# Substitutions in a minibinder against the thioesterase PaaI

Target, the bacterial acyl-coenzyme A thioesterase PaaI: MREPAVPRELVERFGADPFGRLLGVRVEEVRPGYARVSLELRPDHRNFHGVVHGGLLFSLADCAFAAASNSHNQRAVAISATIHFLRAPAPGRLEAECVEEHRSRSLGSYRVGVRDGDGRLVATMQALVHRGEEPVVATTP

Starting binder, 87 residues: SEDDEADVIIMQTHLQTIKTELEQLKEMKAAGADPAAIEALAQQIKANLEALQYLIEIVEAEGYDADVKEPIENVKEEREEAKKELQ

Backbone model:
Amino acid sequence: MREPAVPRELVERFGADPFGRLLGVRVEEVRPGYARVSLELRPDHRNFHGVVHGGLLFSLADCAFAAASNSHNQRAVAISATIHFLRAPAPGRLEAECVEEHRSRSLGSYRVGVRDGDGRLVATMQALVHRGEEPVVATTP
Amino acid sequence: SEDDEADVIIMQTHLQTIKTELEQLKEMKAAGADPAAIEALAQQIKANLEALQYLIEIVEAEGYDADVKEPIENVKEEREEAKKELQ
């Protein structure tokens, strides 16, 4: 069954995330239970070994997860996230795609794949949320 | 209900992740892996067990239909078994 479109104000809220903006994250697409985000790799995304920081990869995945899990306009707060780092990304663009696997009134589960510009899967994340009753963006009476 | 069934699936999926991690831990120990890597995975499994407990508490506080009682009790039992195995 098709769900309502994600309100524009909500999508704008995801794009205005201060931490995501600090890292250069762009929100590419949001649908009910789905989000795709990207960034361009920068030298300051690398760790002390000169490789892309694992925290950068996690943060990109987390941005996709936050958008997807909150896309139903019900406040969702992370319970847990498990990431696996599979390979070093190629230079250039990274993209994270989050898909909702299951959702109940109070819980949600999500899977994120992070891919580099060559299309290679460089990380995966499984994550869970606790869903509240309050909307993320206000609904007018 | 669909919500109750979704809750069960979410809990069962998380439990399966924990079981997979425990198998990985056993394999690392048998292979003589770096003690720091073994400890890191053990800490991750412990955190996932705590998250599963939190999921159970959420679902129990909400209440659920009798037809999902048995699967939920099984998740609780398997969580306790996994916790003992980690120790």

The site comprises target strand residues, including I79, H102, L107, L128 and H130, and a loop bearing S104, R105 and S106. The binder meets it with helices 1 and 2. All structures and binding outcomes here are computed, not measured. Each candidate is built on and compared with the reference, the best design so far.

## 1. D3N/H14L

In binder helix 1, D3 rests against target R105 and H14 against target L128. Computed for D3N/H14L: essentially unaltered binding. N3 touches S104 and R105 and hydrogen-bonds to the R105 backbone, while L14 makes no lasting contact. A gain and a loss may cancel, or both may be minor.

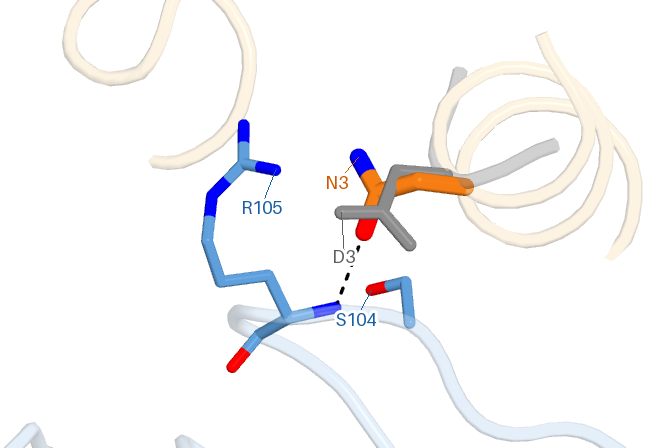
D3N beside target S104 and R105, with the old side chain gray, the new one orange and target residues blue. The close-ups each come from a single predicted structure, whose polar contacts are dashed; some don't hold up in repeat predictions, and the text doesn't count them.

## 2. Q87N

The binder's terminal Q87 has no persistent target contact. Q87N is predicted to leave affinity about the same. N87 also stays clear of the target, which probably explains why the shorter amide matters little.

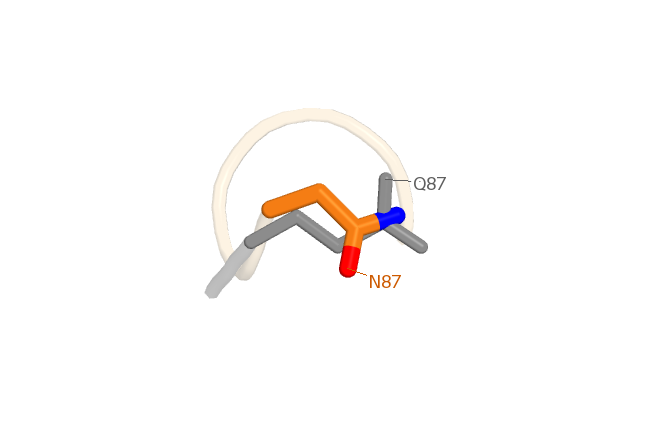
Q87N, with no target residue near enough to draw.

## 3. D3F/E62A

Binder D3 touches target R105, while E62 in helix 2 lies against R105, forms a salt bridge with it and hydrogen-bonds to S106. The D3F/E62A variant is predicted to be a far weaker binder than the reference. It has no reliable modelled placement. Alanine cannot keep the polar bonds of E62, a plausible cause, although the bulky F3 may contribute.

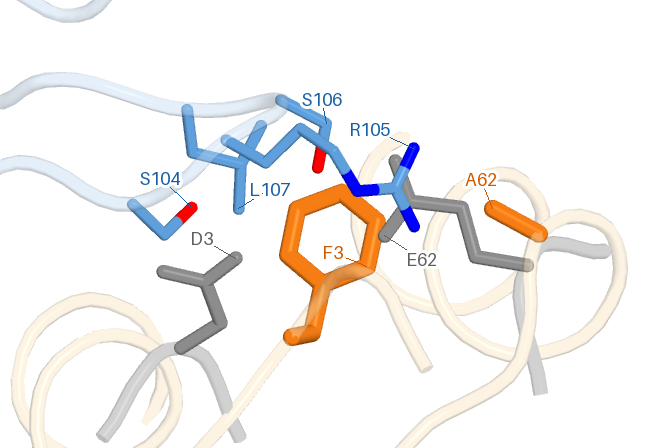
D3F/E62A laid onto the reference pose, with target S104, R105, S106 and L107.

## 4. N48H

Binder N48, in helix 2, does not consistently reach the target. Computed for N48H: binding comparable to the reference. H48 touches target T82 and hydrogen-bonds to it. This peripheral bond may only repay the cost of displacing water.

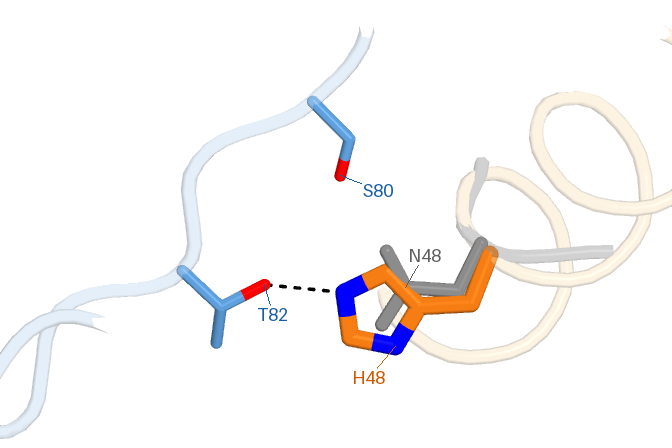
N48H beside target S80 and T82.

## 5. D7T/E21T

Binder D7 hydrogen-bonds to target S104, whereas E21, further along helix 1, makes no regular contact. The pair is predicted to compromise affinity. The binder's position becomes uncertain. Threonine may be too short to keep the S104 bond, and its β-branching could unsettle the helix at either position.

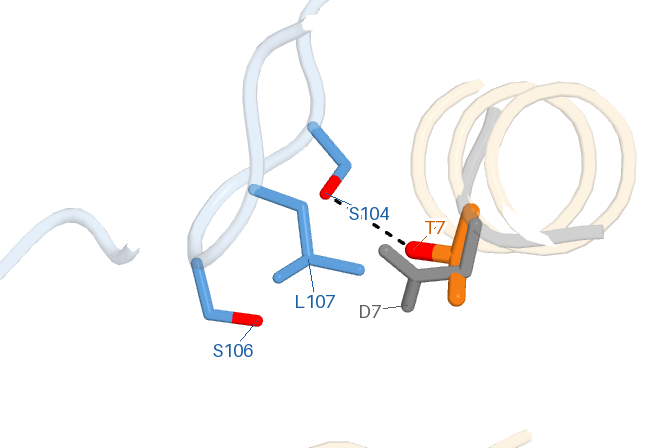
D7T with target S104, S106 and L107.

## 6. I58A

Binder I58, in helix 2, sits against target L107 and H130. The I58A variant is expected to bind far more weakly than the reference. No dependable bound arrangement emerges. Alanine probably leaves a hydrophobic gap, and this lone substitution marks I58 as central to the modelled interface.

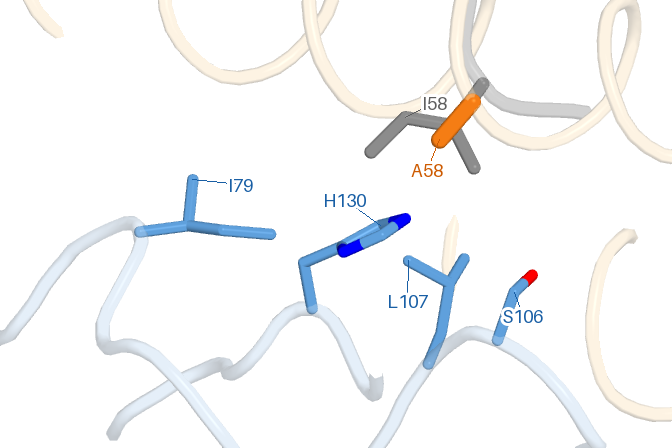
I58A with target I79, S106, L107 and H130.

## 7. D3S

Binder D3 lies against target R105. Computed for D3S: little change in binding. S3 touches S104 and R105 and hydrogen-bonds to R105, including its backbone. A small polar residue appears sufficient here, with no negative charge required.

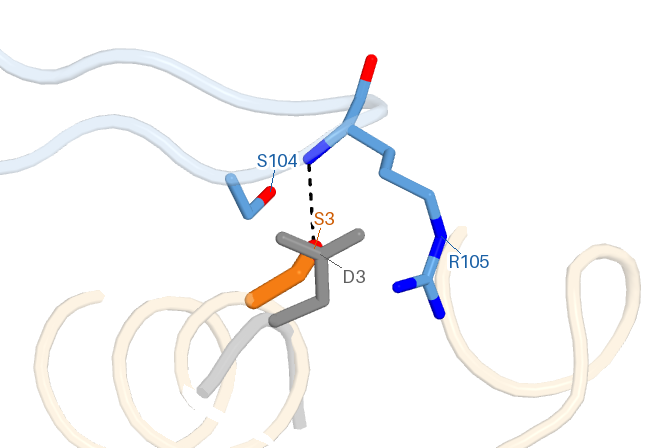
D3S beside target S104 and R105.

## 8. H14E/E62D

Binder H14 contacts target L128, and E62 engages R105 and S106. Together the substitutions are predicted to spare affinity. E14 only grazes L128. D62 keeps the salt bridge and the S106 bond and adds a backbone hydrogen bond with R105, while D3 gains a bond to the R105 backbone. The shorter acid seems able to do the same job.

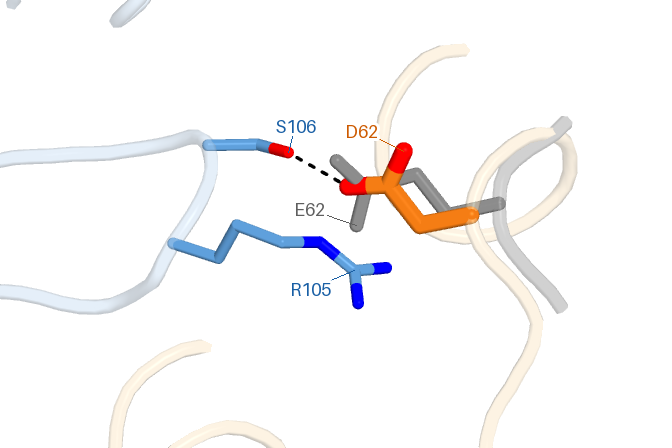
E62D beside target R105 and S106.

## 9. H14R

Binder H14 leans on target L128. The H14R variant is modelled as a weaker binder than the reference. Its placement is unresolved. Since leucine and glutamate are tolerated here in paired substitutions, the length or positive charge of arginine is a likelier cause than the loss of histidine.

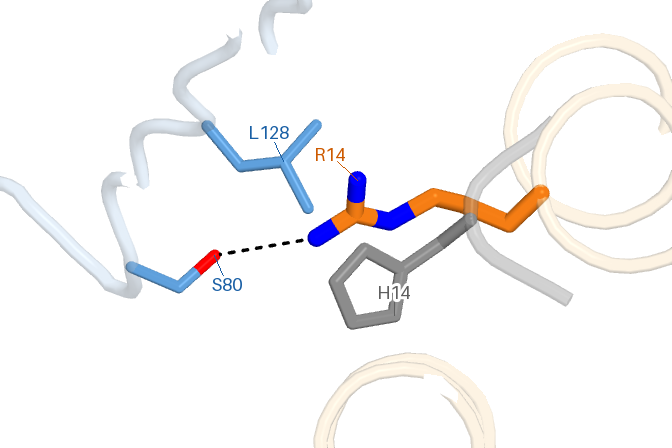
H14R with target S80 and L128.

## 10. I10T/E62D

Binder I10, in helix 1, nestles against target H102, L107 and G108, and E62 bonds to R105 and S106. Computed for I10T/E62D: much weaker binding. The model offers no trustworthy complex. Because E62D is tolerated in candidate 8, suspicion falls on T10, which puts a smaller, polar side chain into a largely nonpolar contact.

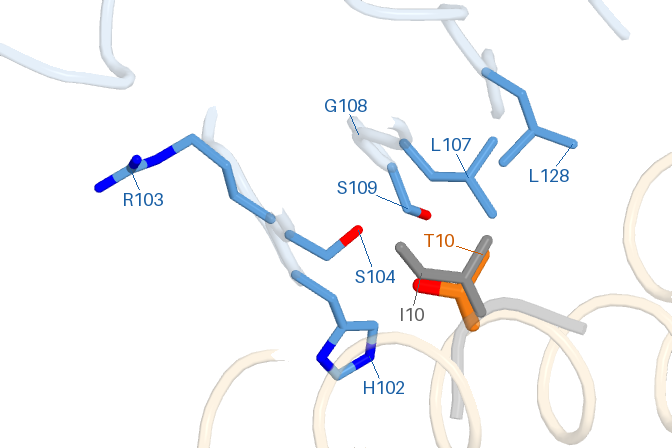
I10T with target H102, R103, S104, L107, G108, S109 and L128.

## 11. L55Y/I58L

In binder helix 2, L55 touches target I79, L107 and L128, and I58 touches L107 and H130. The pair is predicted to reduce affinity sharply. The binder has no well-defined position. Tyrosine may overfill the space, or leucine may fit poorly where isoleucine sits; the effects cannot be separated.

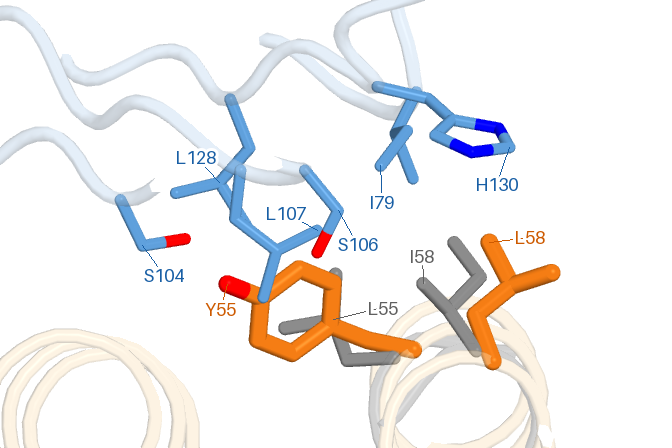
L55Y/I58L laid onto the reference pose, with target I79, S104, S106, L107, L128 and H130.

## 12. D7N/D67E

Binder D7 hydrogen-bonds to target S104, while D67 in helix 3 makes no sustained contact. The D7N/D67E variant is predicted to be a stronger binder and becomes the reference. N7 keeps the S104 bond, and E67 remains off the interface, so the contacts do not explain the gain. A neutral amide may be cheaper to bury than a carboxylate, but neither substitution is tested alone.

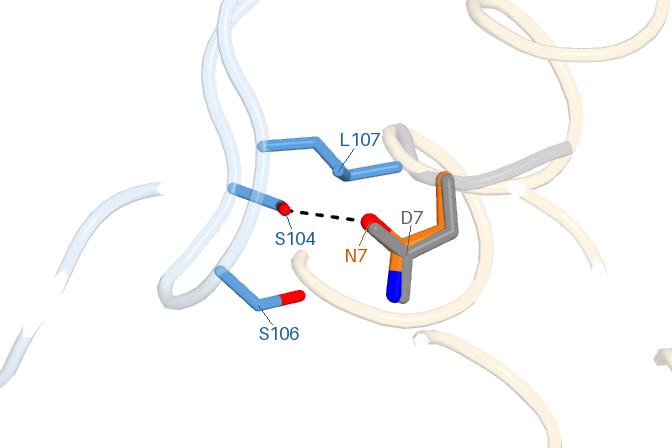
D7N with target S104, S106 and L107.

## 13. D3N

In the new reference, binder D3 touches target S104 and R105 and forms a salt bridge with R105. Computed for D3N: tighter binding, and the substitution is carried forward. N3 stays against R105 and trades the salt bridge for a hydrogen bond to its backbone, which may position the helix better. The same substitution brings no net gain in candidate 1, where H14L or the different background may obscure it.

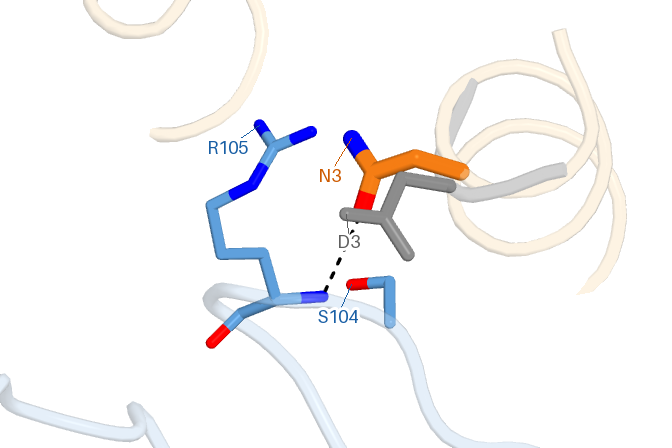
D3N beside target S104 and R105.

## 14. H14F/A51V

Binder H14 contacts target L128, and A51 in helix 2 only brushes S80. The pair is predicted to boost affinity, and both substitutions enter the reference. F14 lies against L128, and V51 now packs against S80. A nonpolar ring may suit the leucine, and valine may fill spare room, but the credit cannot be divided.

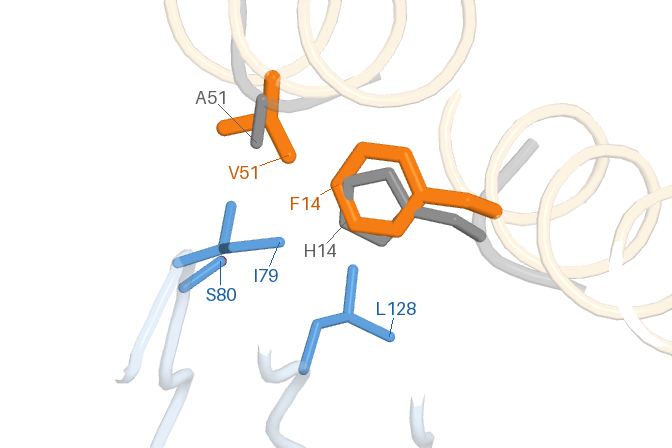
H14F/A51V with target I79, S80 and L128.

## 15. E80L/Q87N

Neither binder E80, in helix 3, nor the terminal Q87 holds a target contact. The E80L/Q87N variant is expected to bind much like the reference. Both new residues remain outside the interface, the probable reason they have little effect.

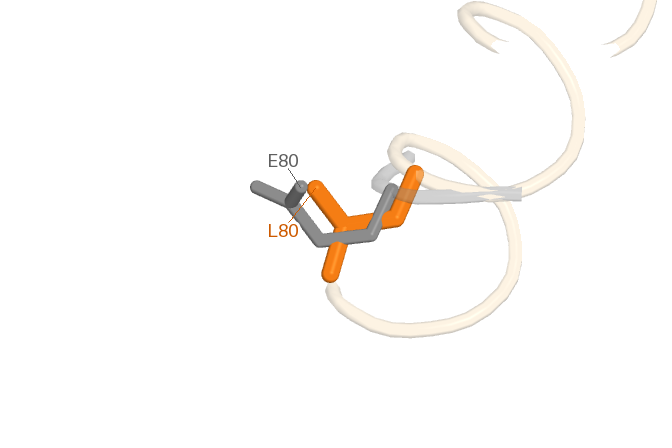
E80L, with no target residue near enough to draw.

## 16. N7D/V59I

Binder N7 hydrogen-bonds to target S104, and V59 in helix 2 just reaches L107. Computed for N7D/V59I: weaker binding. D7 retains the S104 bond and I59 packs against L107, so no lost contact accounts for the decline. A preference for neutral N7 would agree with candidate 12, though crowding by I59 is also possible.

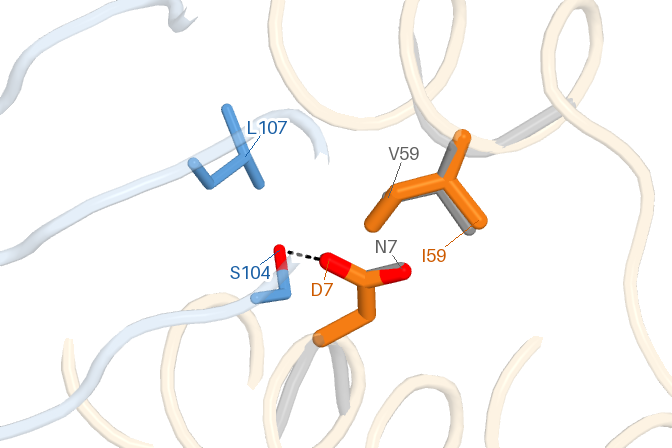
N7D/V59I with target S104 and L107.

## The final design and what the target favors

The best design is candidate 14, which carries D3N/D7N/H14F/A51V/D67E. It is predicted to bind far better than the starting binder, with a confidently modelled interface.

Final binder: SENDEANVIIMQTFLQTIKTELEQLKEMKAAGADPAAIEALAQQIKANLEVLQYLIEIVEAEGYDAEVKEPIENVKEEREEAKKELQ

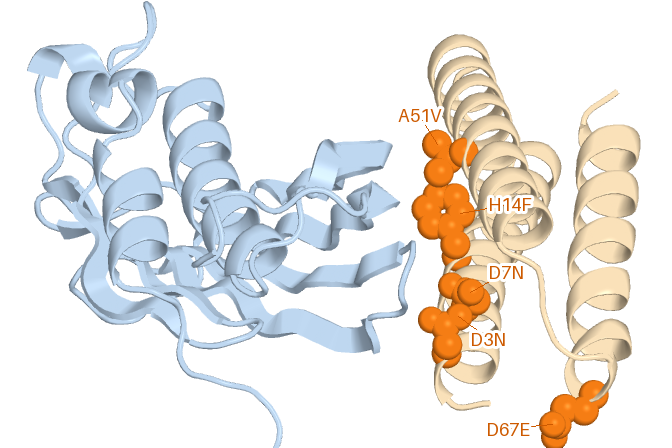
The final complex, with the target pale blue, the binder pale orange and side chains that differ from the start as orange spheres.

The predictions favor a closely fitted hydrophobic center, with binder I10, L55 and I58 gathered around target L107. Evidence is most direct for I58. Binder F14 against target L128 and V51 against S80 extend this surface and are favored as a pair. Binder A6, I9 and Y54 contact target S104, H102 and I79, respectively, and Y54 hydrogen-bonds to H130, but these positions are untested.

Along the target loop, the predictions favor polar partners: asparagine at binder position 3 for the R105 backbone, probably asparagine at 7 for S104, and an acid at 62 for R105 and S106.

They disfavor alanine at 58 and arginine at 14. Paired substitutions also caution against threonine at 7 or 10, tyrosine at 55, and removal of the acid at 62. An added contact, as at 48 or 59, does not by itself mean tighter predicted binding.